Fitting a small helical binder to an SRPBCC domain protein

How do you grip a surface where grease and charge sit side by side? This site on an SRPBCC domain-containing protein from Acidobacteriota mixes leucine, valine, methionine and proline with several acidic side chains and an arginine. A binder has to cover the oily parts without stranding a charge away from water.

The target: MDESRHLGAAERDLLITRAFLAPRERVLAAWLDPAQLAQWWGPKDCHAAIQEFEPEAGGPWRFVLHGPDGAGRPGECRFVEMDVPERIVFDHLSHPPFRATVELETADGDTRLSLRLRFPDAAAREAARSLQADHEQAFDRLAALLAEG

The starting design, a 72-residue minibinder: SRKAELERSIERLLAKVEARIEAEAGTASEKRIYDLQELKLILKYLAGRVARTKNPAKMRAKVDRVEAKLNQ

Predicted structure:
């Protein structure tokens, strides 16, 4: 019996759910194409430079976020699972560490996306609560990218 | 080899799905075209990974599912 999984699942998670007015193929392409990913990844007013991007189990994903203060903030991830077109799992290895699960579902020709960020414990989740807003902002940018279409 | 056979299967199916999209452009429903384009995306993704896959059997299963959907 895995008590940590049972006792702490919801307390360790941040959940973001979005609907996009675009077919799942276009939403998924925006994740898998580093030129597109660079246009929407990160909180508002940030720009991503994608340095390494191998979207397959075990593959690296490295980037730098350039914010309005001019500083470059490196990010390091690793893909854990790629079940295209339904599911992407990756570990965020830099601070703060977490596992992200992205699930994509077609809904009447459009897309519903669920993002679950799972942290090591509840304290880590609370310390990183602002990441929910950061990812909501990234998804706003993704929606704008998809609308340009 | 198993990888070479996978590559050939993926190339064949890519050609088939691309031809189907072209033939049905302007007559098929928007949903039908999007479904075909999704199959194309899956095949292109697999084509980029076949040389390095550590699990060719799992990849074969995915290719077979795409083929089944294309033949529906």

Every structure and binding verdict here comes from computation, not experiment.

The binder's second helix lays Y34, Q37, E38, L41, I42, Y45 and R49 along the site, joined by R52 from the following loop and K62 from the third helix. Each round makes a few swaps in the running best and is compared with it.

Do V50->A and R65->E make a better or a worse binder? A far better one, by prediction. Neither position, on the second and third helices respectively, touches the target steadily before or after, so contacts don't explain the gain. Alanine suits helices better than valine, which might help the fold. Both swaps carry forward.

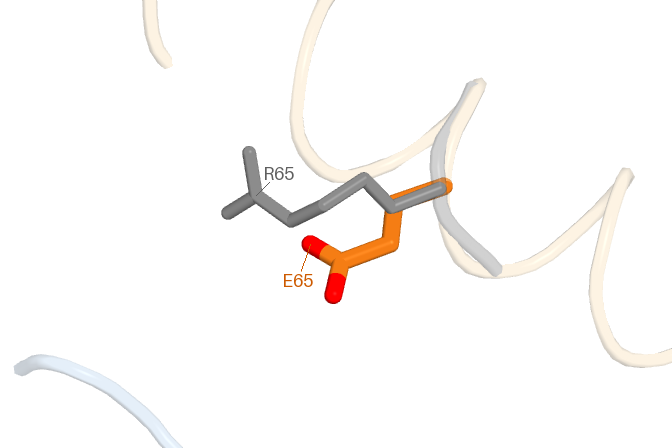
R65->E, with no target residue near enough to draw; close-ups show old side chains in gray, new ones in orange and target residues in blue. Here and below, any dashes link polar atoms that lie close in one sampled model; the description keeps to bonds found in a majority of the models.

Do L41->Y and R49->K hurt binding? Yes, badly, the prediction says. L41 had rested against target E25, L28 and A29, while R49 lay along target P55 and E56, forming a salt bridge with the latter. Now no reliable pose emerges. Lysine keeps the charge, so the bulky, polar-tipped tyrosine is a plausible but unproven culprit.

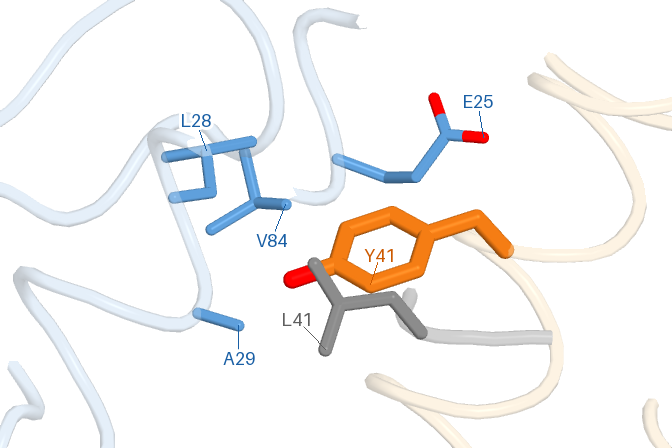
L41->Y beside target E25, L28, A29 and V84.

What would you anticipate from Q37->N, I42->P, R49->Q and R52->F? A steep predicted decline. The binder no longer settles convincingly on the site. Q37 had touched target E25, I42 had covered target V84 and P85, and the arginines had paired with target E54 and E56. Removing both charges could hurt, as could a helix-breaking proline.

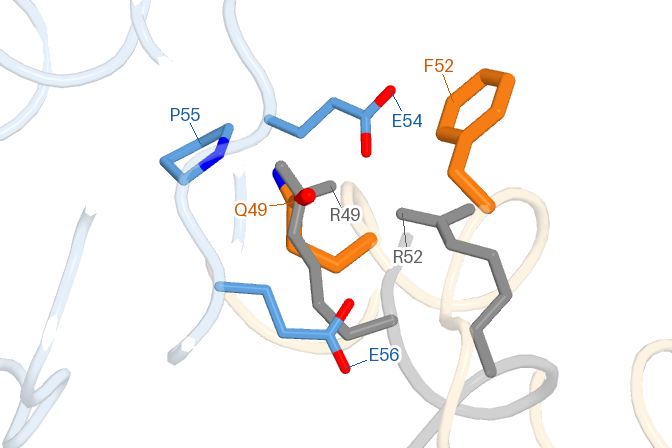
R49->Q and R52->F near target E54, P55 and E56.

Say we introduce E7->A, E30->R, K40->R and I42->V: gain, loss or no real change? A predicted gain. Valine covers target V84 and P85 as isoleucine did, and the other positions, on the first two helices, make no lasting contact. The added positive charge may suit this acidic site, though no swap can be credited alone. All four join the running best.

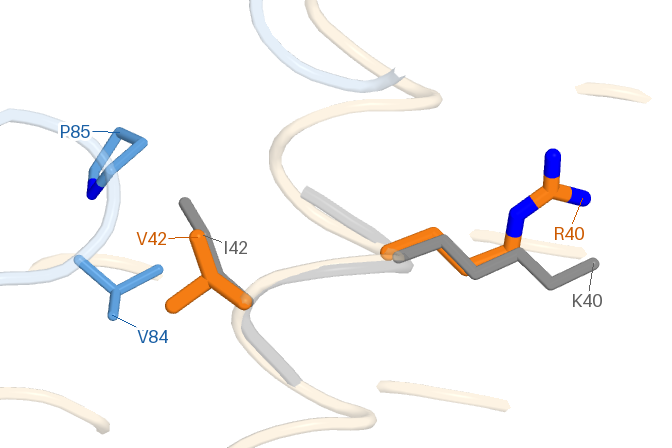
I42->V and K40->R, with target V84 and P85.

Is the binder better or worse with Y34->F, E38->K, Y45->L and K69->R? Far worse, as modelled. Its placement becomes uncertain. Y34 had lain on target P23 and G109, E38 had paired with target R24, and Y45 had covered target P55, M82 and V84 while hydrogen bonding to the P55 backbone; K69 made no steady contact. Leucine cannot form that hydrogen bond, and lysine would likely repel R24.

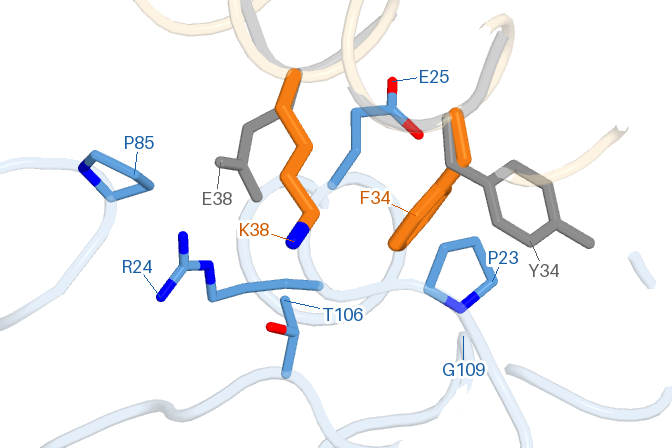
Y34->F and E38->K laid onto the earlier design's pose, near target P23, R24, P85 and G109.

Does binding suffer with Q37->Y and L41->F? No, it is predicted to stay essentially unchanged. Phenylalanine keeps leucine's contacts and also reaches target L32 and V84, while the new tyrosine only grazes target E25. But binder Y45 and R49 stop packing against target P55, and R52 loses its bridge to target E54. Gains and losses seem to cancel, and the running best stands.

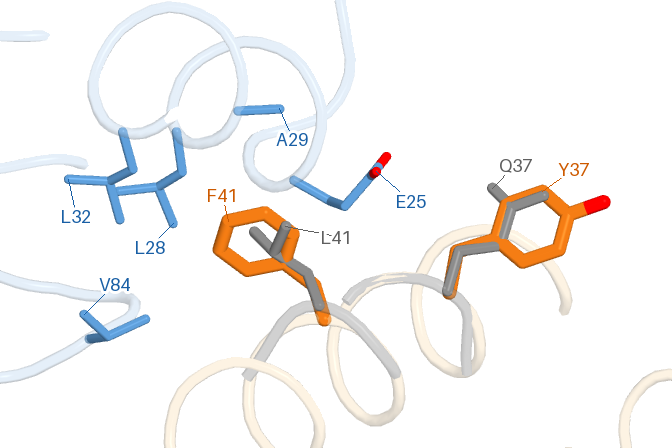
L41->F and Q37->Y beside target E25, L28, A29, L32 and V84.

If you tried V42->T and K69->E, what would you expect? A large computed decline. Threonine still meets target V84 but loses P85, and binder L41 slips off target A29. Threonine is shaped much like valine, so its hydroxyl may be unwelcome on this oily patch. Position 69 stays out of contact, although its new negative charge could also disfavor an acidic target.

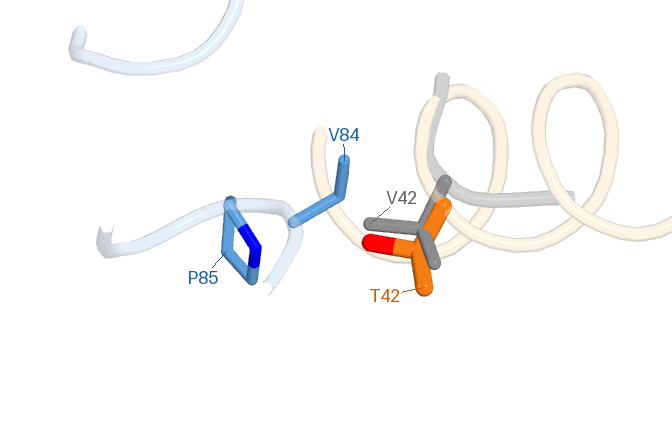
V42->T next to target V84 and P85.

Do Y34->M, L41->Q, R49->Y and K62->P bring a gain, a loss or neither? A heavy predicted loss. No trustworthy pose remains. K62 had formed a salt bridge with target D83 and a hydrogen bond to the target's V84 backbone, and proline can do neither. The binder also gives up the ring at 34, the oily side chain at 41 and the charge at 49, so blame is hard to assign.

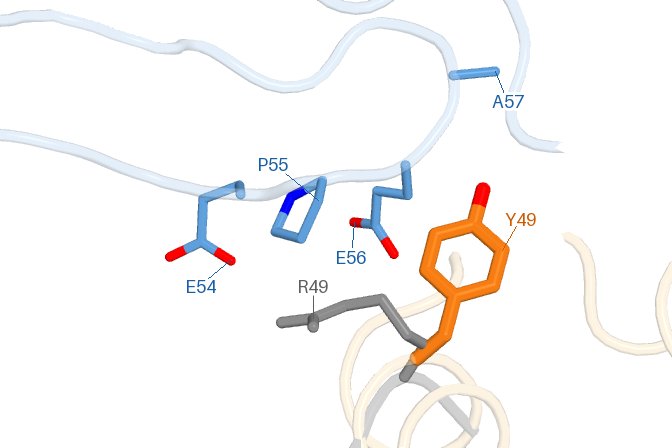
R49->Y laid onto the earlier design's pose, near target E54, P55, E56 and A57.

Would E38->P and K62->I leave a better or a worse binder? The prediction is a much worse one. The binder shifts: proline meets target E25 and R26 instead of R24 and P85, and isoleucine touches target P85 in place of lysine's polar links. Binder Y34 leaves target P23 for R26 and the L146 backbone. The lost salt bridges may have held the helices in register, and proline may distort the second helix.

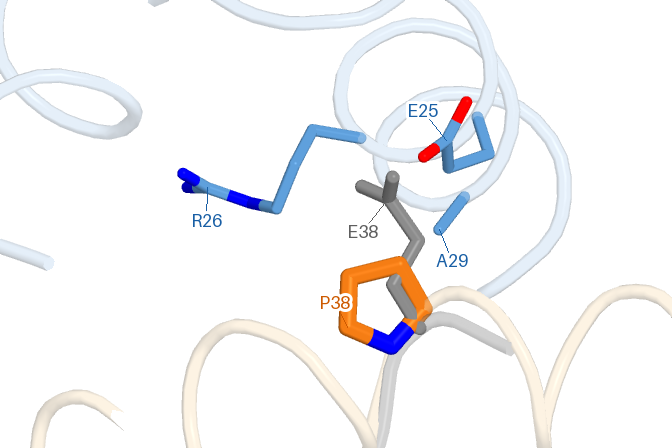
E38->P with the old binder laid onto the new pose, near target E25, R26 and A29.

Is binding harmed by Y45->I, R49->I, K62->E and K69->P? Yes, severely, according to the model. It cannot place the binder with any assurance. The swaps remove the groups that bonded to the target's P55 backbone and E56, put an acid where lysine had paired with target D83, and set a proline in the third helix. Several of these could contribute.

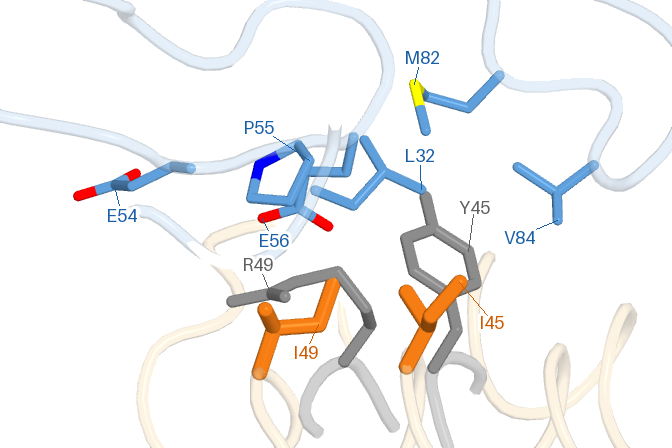
Y45->I and R49->I near target P55, E56, M82 and V84.

What should we expect from Y34->R, L41->H, K62->V and K69->Q? A sharp drop in predicted binding. The docking becomes unreliable. Arginine and histidine are more polar than the side chains that covered target P23 and L28, and valine cannot pair with target D83, so the damage may be spread across the interface.

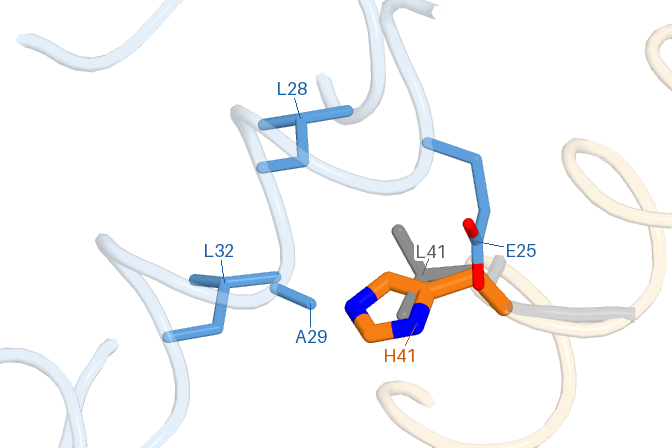
L41->H laid onto the earlier design's pose, beside target E25, L28, A29 and L32.

Suppose we make L41->F and A51->G: gain, loss or no real change? A predicted loss. Phenylalanine again reaches target L32 and V84, and again binder Y45 and R49 stop packing against target P55, hinting that the ring nudges the helix aside. Binder Q37 also leaves target E25. Position 51, in the loop, makes no steady contact, but glycine's flexibility might explain why this pair fares worse than the earlier one with phenylalanine.

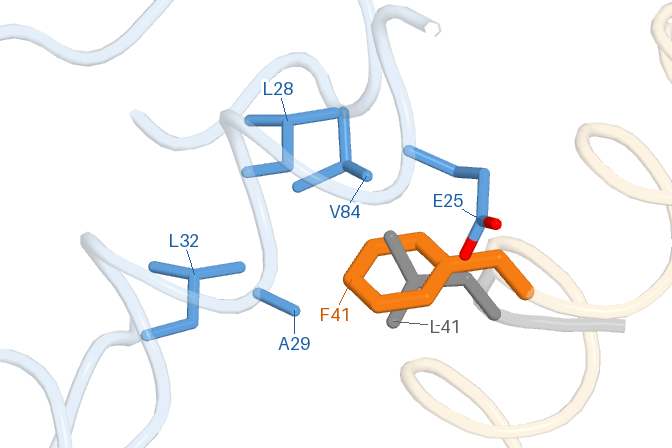
L41->F among target E25, L28, A29, L32 and V84.

Better or worse with Y34->T, Q37->F, E38->K and K69->P? Much worse, the computation suggests. The pose moves, positions 34 and 37 lose their hold, and binder V42 leaves target V84 and P85. Lysine at 38 pairs with target E86 where glutamate had paired with R24, so the reversed charge may help pull the helix out of place. Position 69 remains clear of the target.

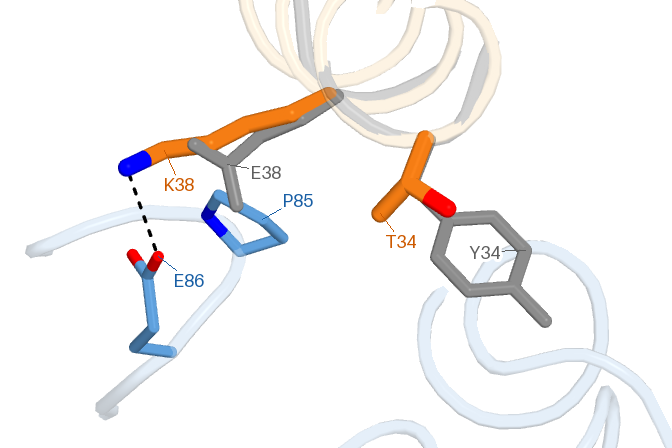
E38->K and Y34->T with the old binder laid onto the new pose, near target P85 and E86.

Do Y34->V, E38->H, R49->Q and R52->H weaken binding? Yes, greatly, in the prediction. No dependable arrangement is found. The side chains that paired with target R24, E56 and E54 all become largely neutral, and valine offers target P23 less surface than tyrosine did. Loosening both ends of the helix together is probably too much.

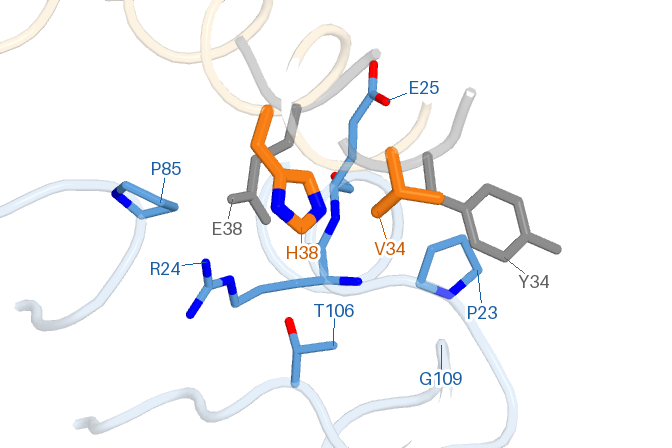
E38->H and Y34->V near target P23, R24, P85 and G109.

And what would you anticipate from E38->L and L41->Q? A large decline in modelled binding. Leucine at 38 touches target R24, E25 and P85 but cannot form the salt bridge. Glutamine at 41 keeps the same neighbors, yet brings an amide up against oily target L28 and A29. The contacts look much as before, so mismatched chemistry is the likely cause.

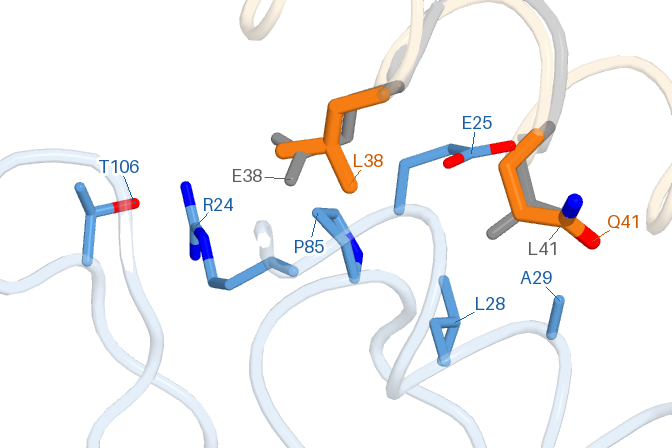
L41->Q and E38->L beside target R24, E25, L28, A29 and P85.

Say we engineer in E38->D, L41->V, V42->I and R52->S: gain, loss or neither? No real change is predicted. Aspartate preserves the bridge to target R24, and isoleucine still covers target V84 and P85. Valine falls short of target A29, serine gives up target E54, and binder K62 loses its polar links. A new salt bridge from binder R40 to target E25 may compensate. The running best stays put.

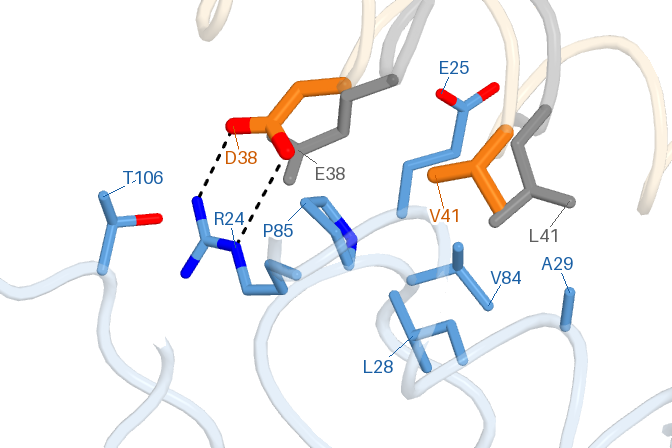
L41->V and E38->D near target R24, E25, L28, A29 and P85.

Do R8->A, T27->E, Y34->E and L41->V give a better or a worse binder? A far worse one is predicted. Glutamate at 34 keeps target P23 but loses G109, valine again misses target A29, and positions 8 and 27 stay off the interface. Since valine was tolerated in the previous round, suspicion falls on the missing ring and on the extra negative charge facing an acidic target.

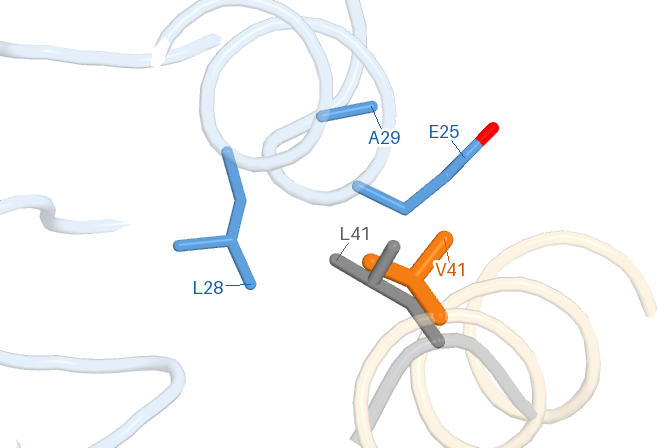
L41->V beside target E25, L28 and A29.

Does binding suffer with Y34->F, L41->H, R49->H and R52->H? Yes, the expected loss is large. The model offers no credible pose. Phenylalanine keeps the ring at 34, but histidine is probably too polar for target L28, and is a short, mostly uncharged substitute for the arginines that reached target E54 and E56.

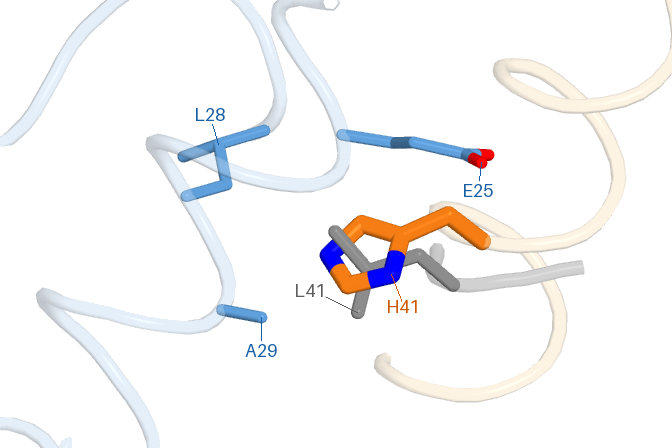
L41->H next to target E25, L28 and A29.

If you tried Q37->S and R49->I, what outcome would you expect? Essentially no change in predicted binding. Serine still touches target E25, and isoleucine lies against target P55 and E56 without a salt bridge, while binder T53 picks up a hydrogen bond to that glutamate. Arginine's charge thus looks dispensable here, which suggests that isoleucine's earlier poor showing owed more to its companion swaps. Neither swap is kept.

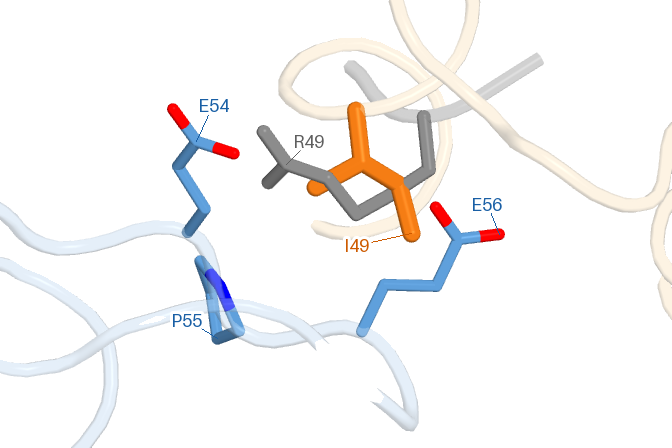
R49->I near target E54, P55 and E56.

The overall best is the design from round four, carrying E7->A, E30->R, K40->R, I42->V, V50->A and R65->E. It has a confidently modelled interface and is predicted to bind far better than the start, although only position 42 among these steadily touches the target.

Its sequence: SRKAELARSIERLLAKVEARIEAEAGTASRKRIYDLQELRLVLKYLAGRAARTKNPAKMRAKVDEVEAKLNQ

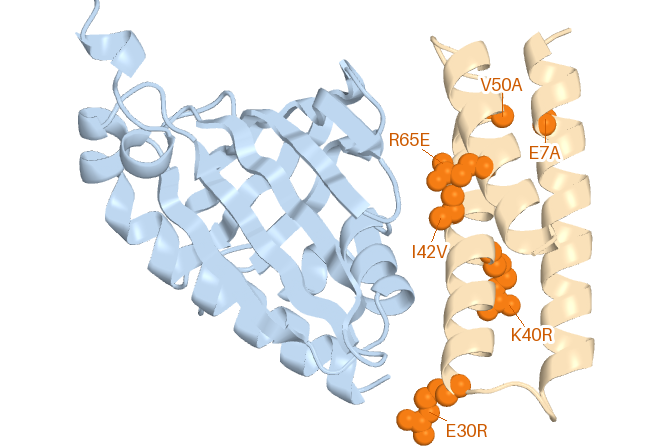
The final complex, with the target in pale blue, the binder in pale orange and side chains that differ from the start as orange spheres.

So what does this target want? The predictions favor a helix with an oily center: leucine at binder position 41 against target L28 and A29, and valine or isoleucine at 42 against target V84 and P85. Valine or phenylalanine at 41 can break even, depending on the other swaps. They also favor an acid, glutamate or aspartate, at 38 facing target R24.

The tyrosines at 34, over target P23 and G109, and at 45, over target P55, M82 and V84, look worth keeping, as does binder K62 beside target D83. Every design replacing one of them is predicted to fare much worse, though none changes it alone. Positions 37, 49 and 52 are more forgiving, but designs that replace both arginines facing target E54 and E56 all lose their pose. The predictions argue against that, and against polar side chains at 41 or 42, a non-acidic residue at 38, and prolines within the helices.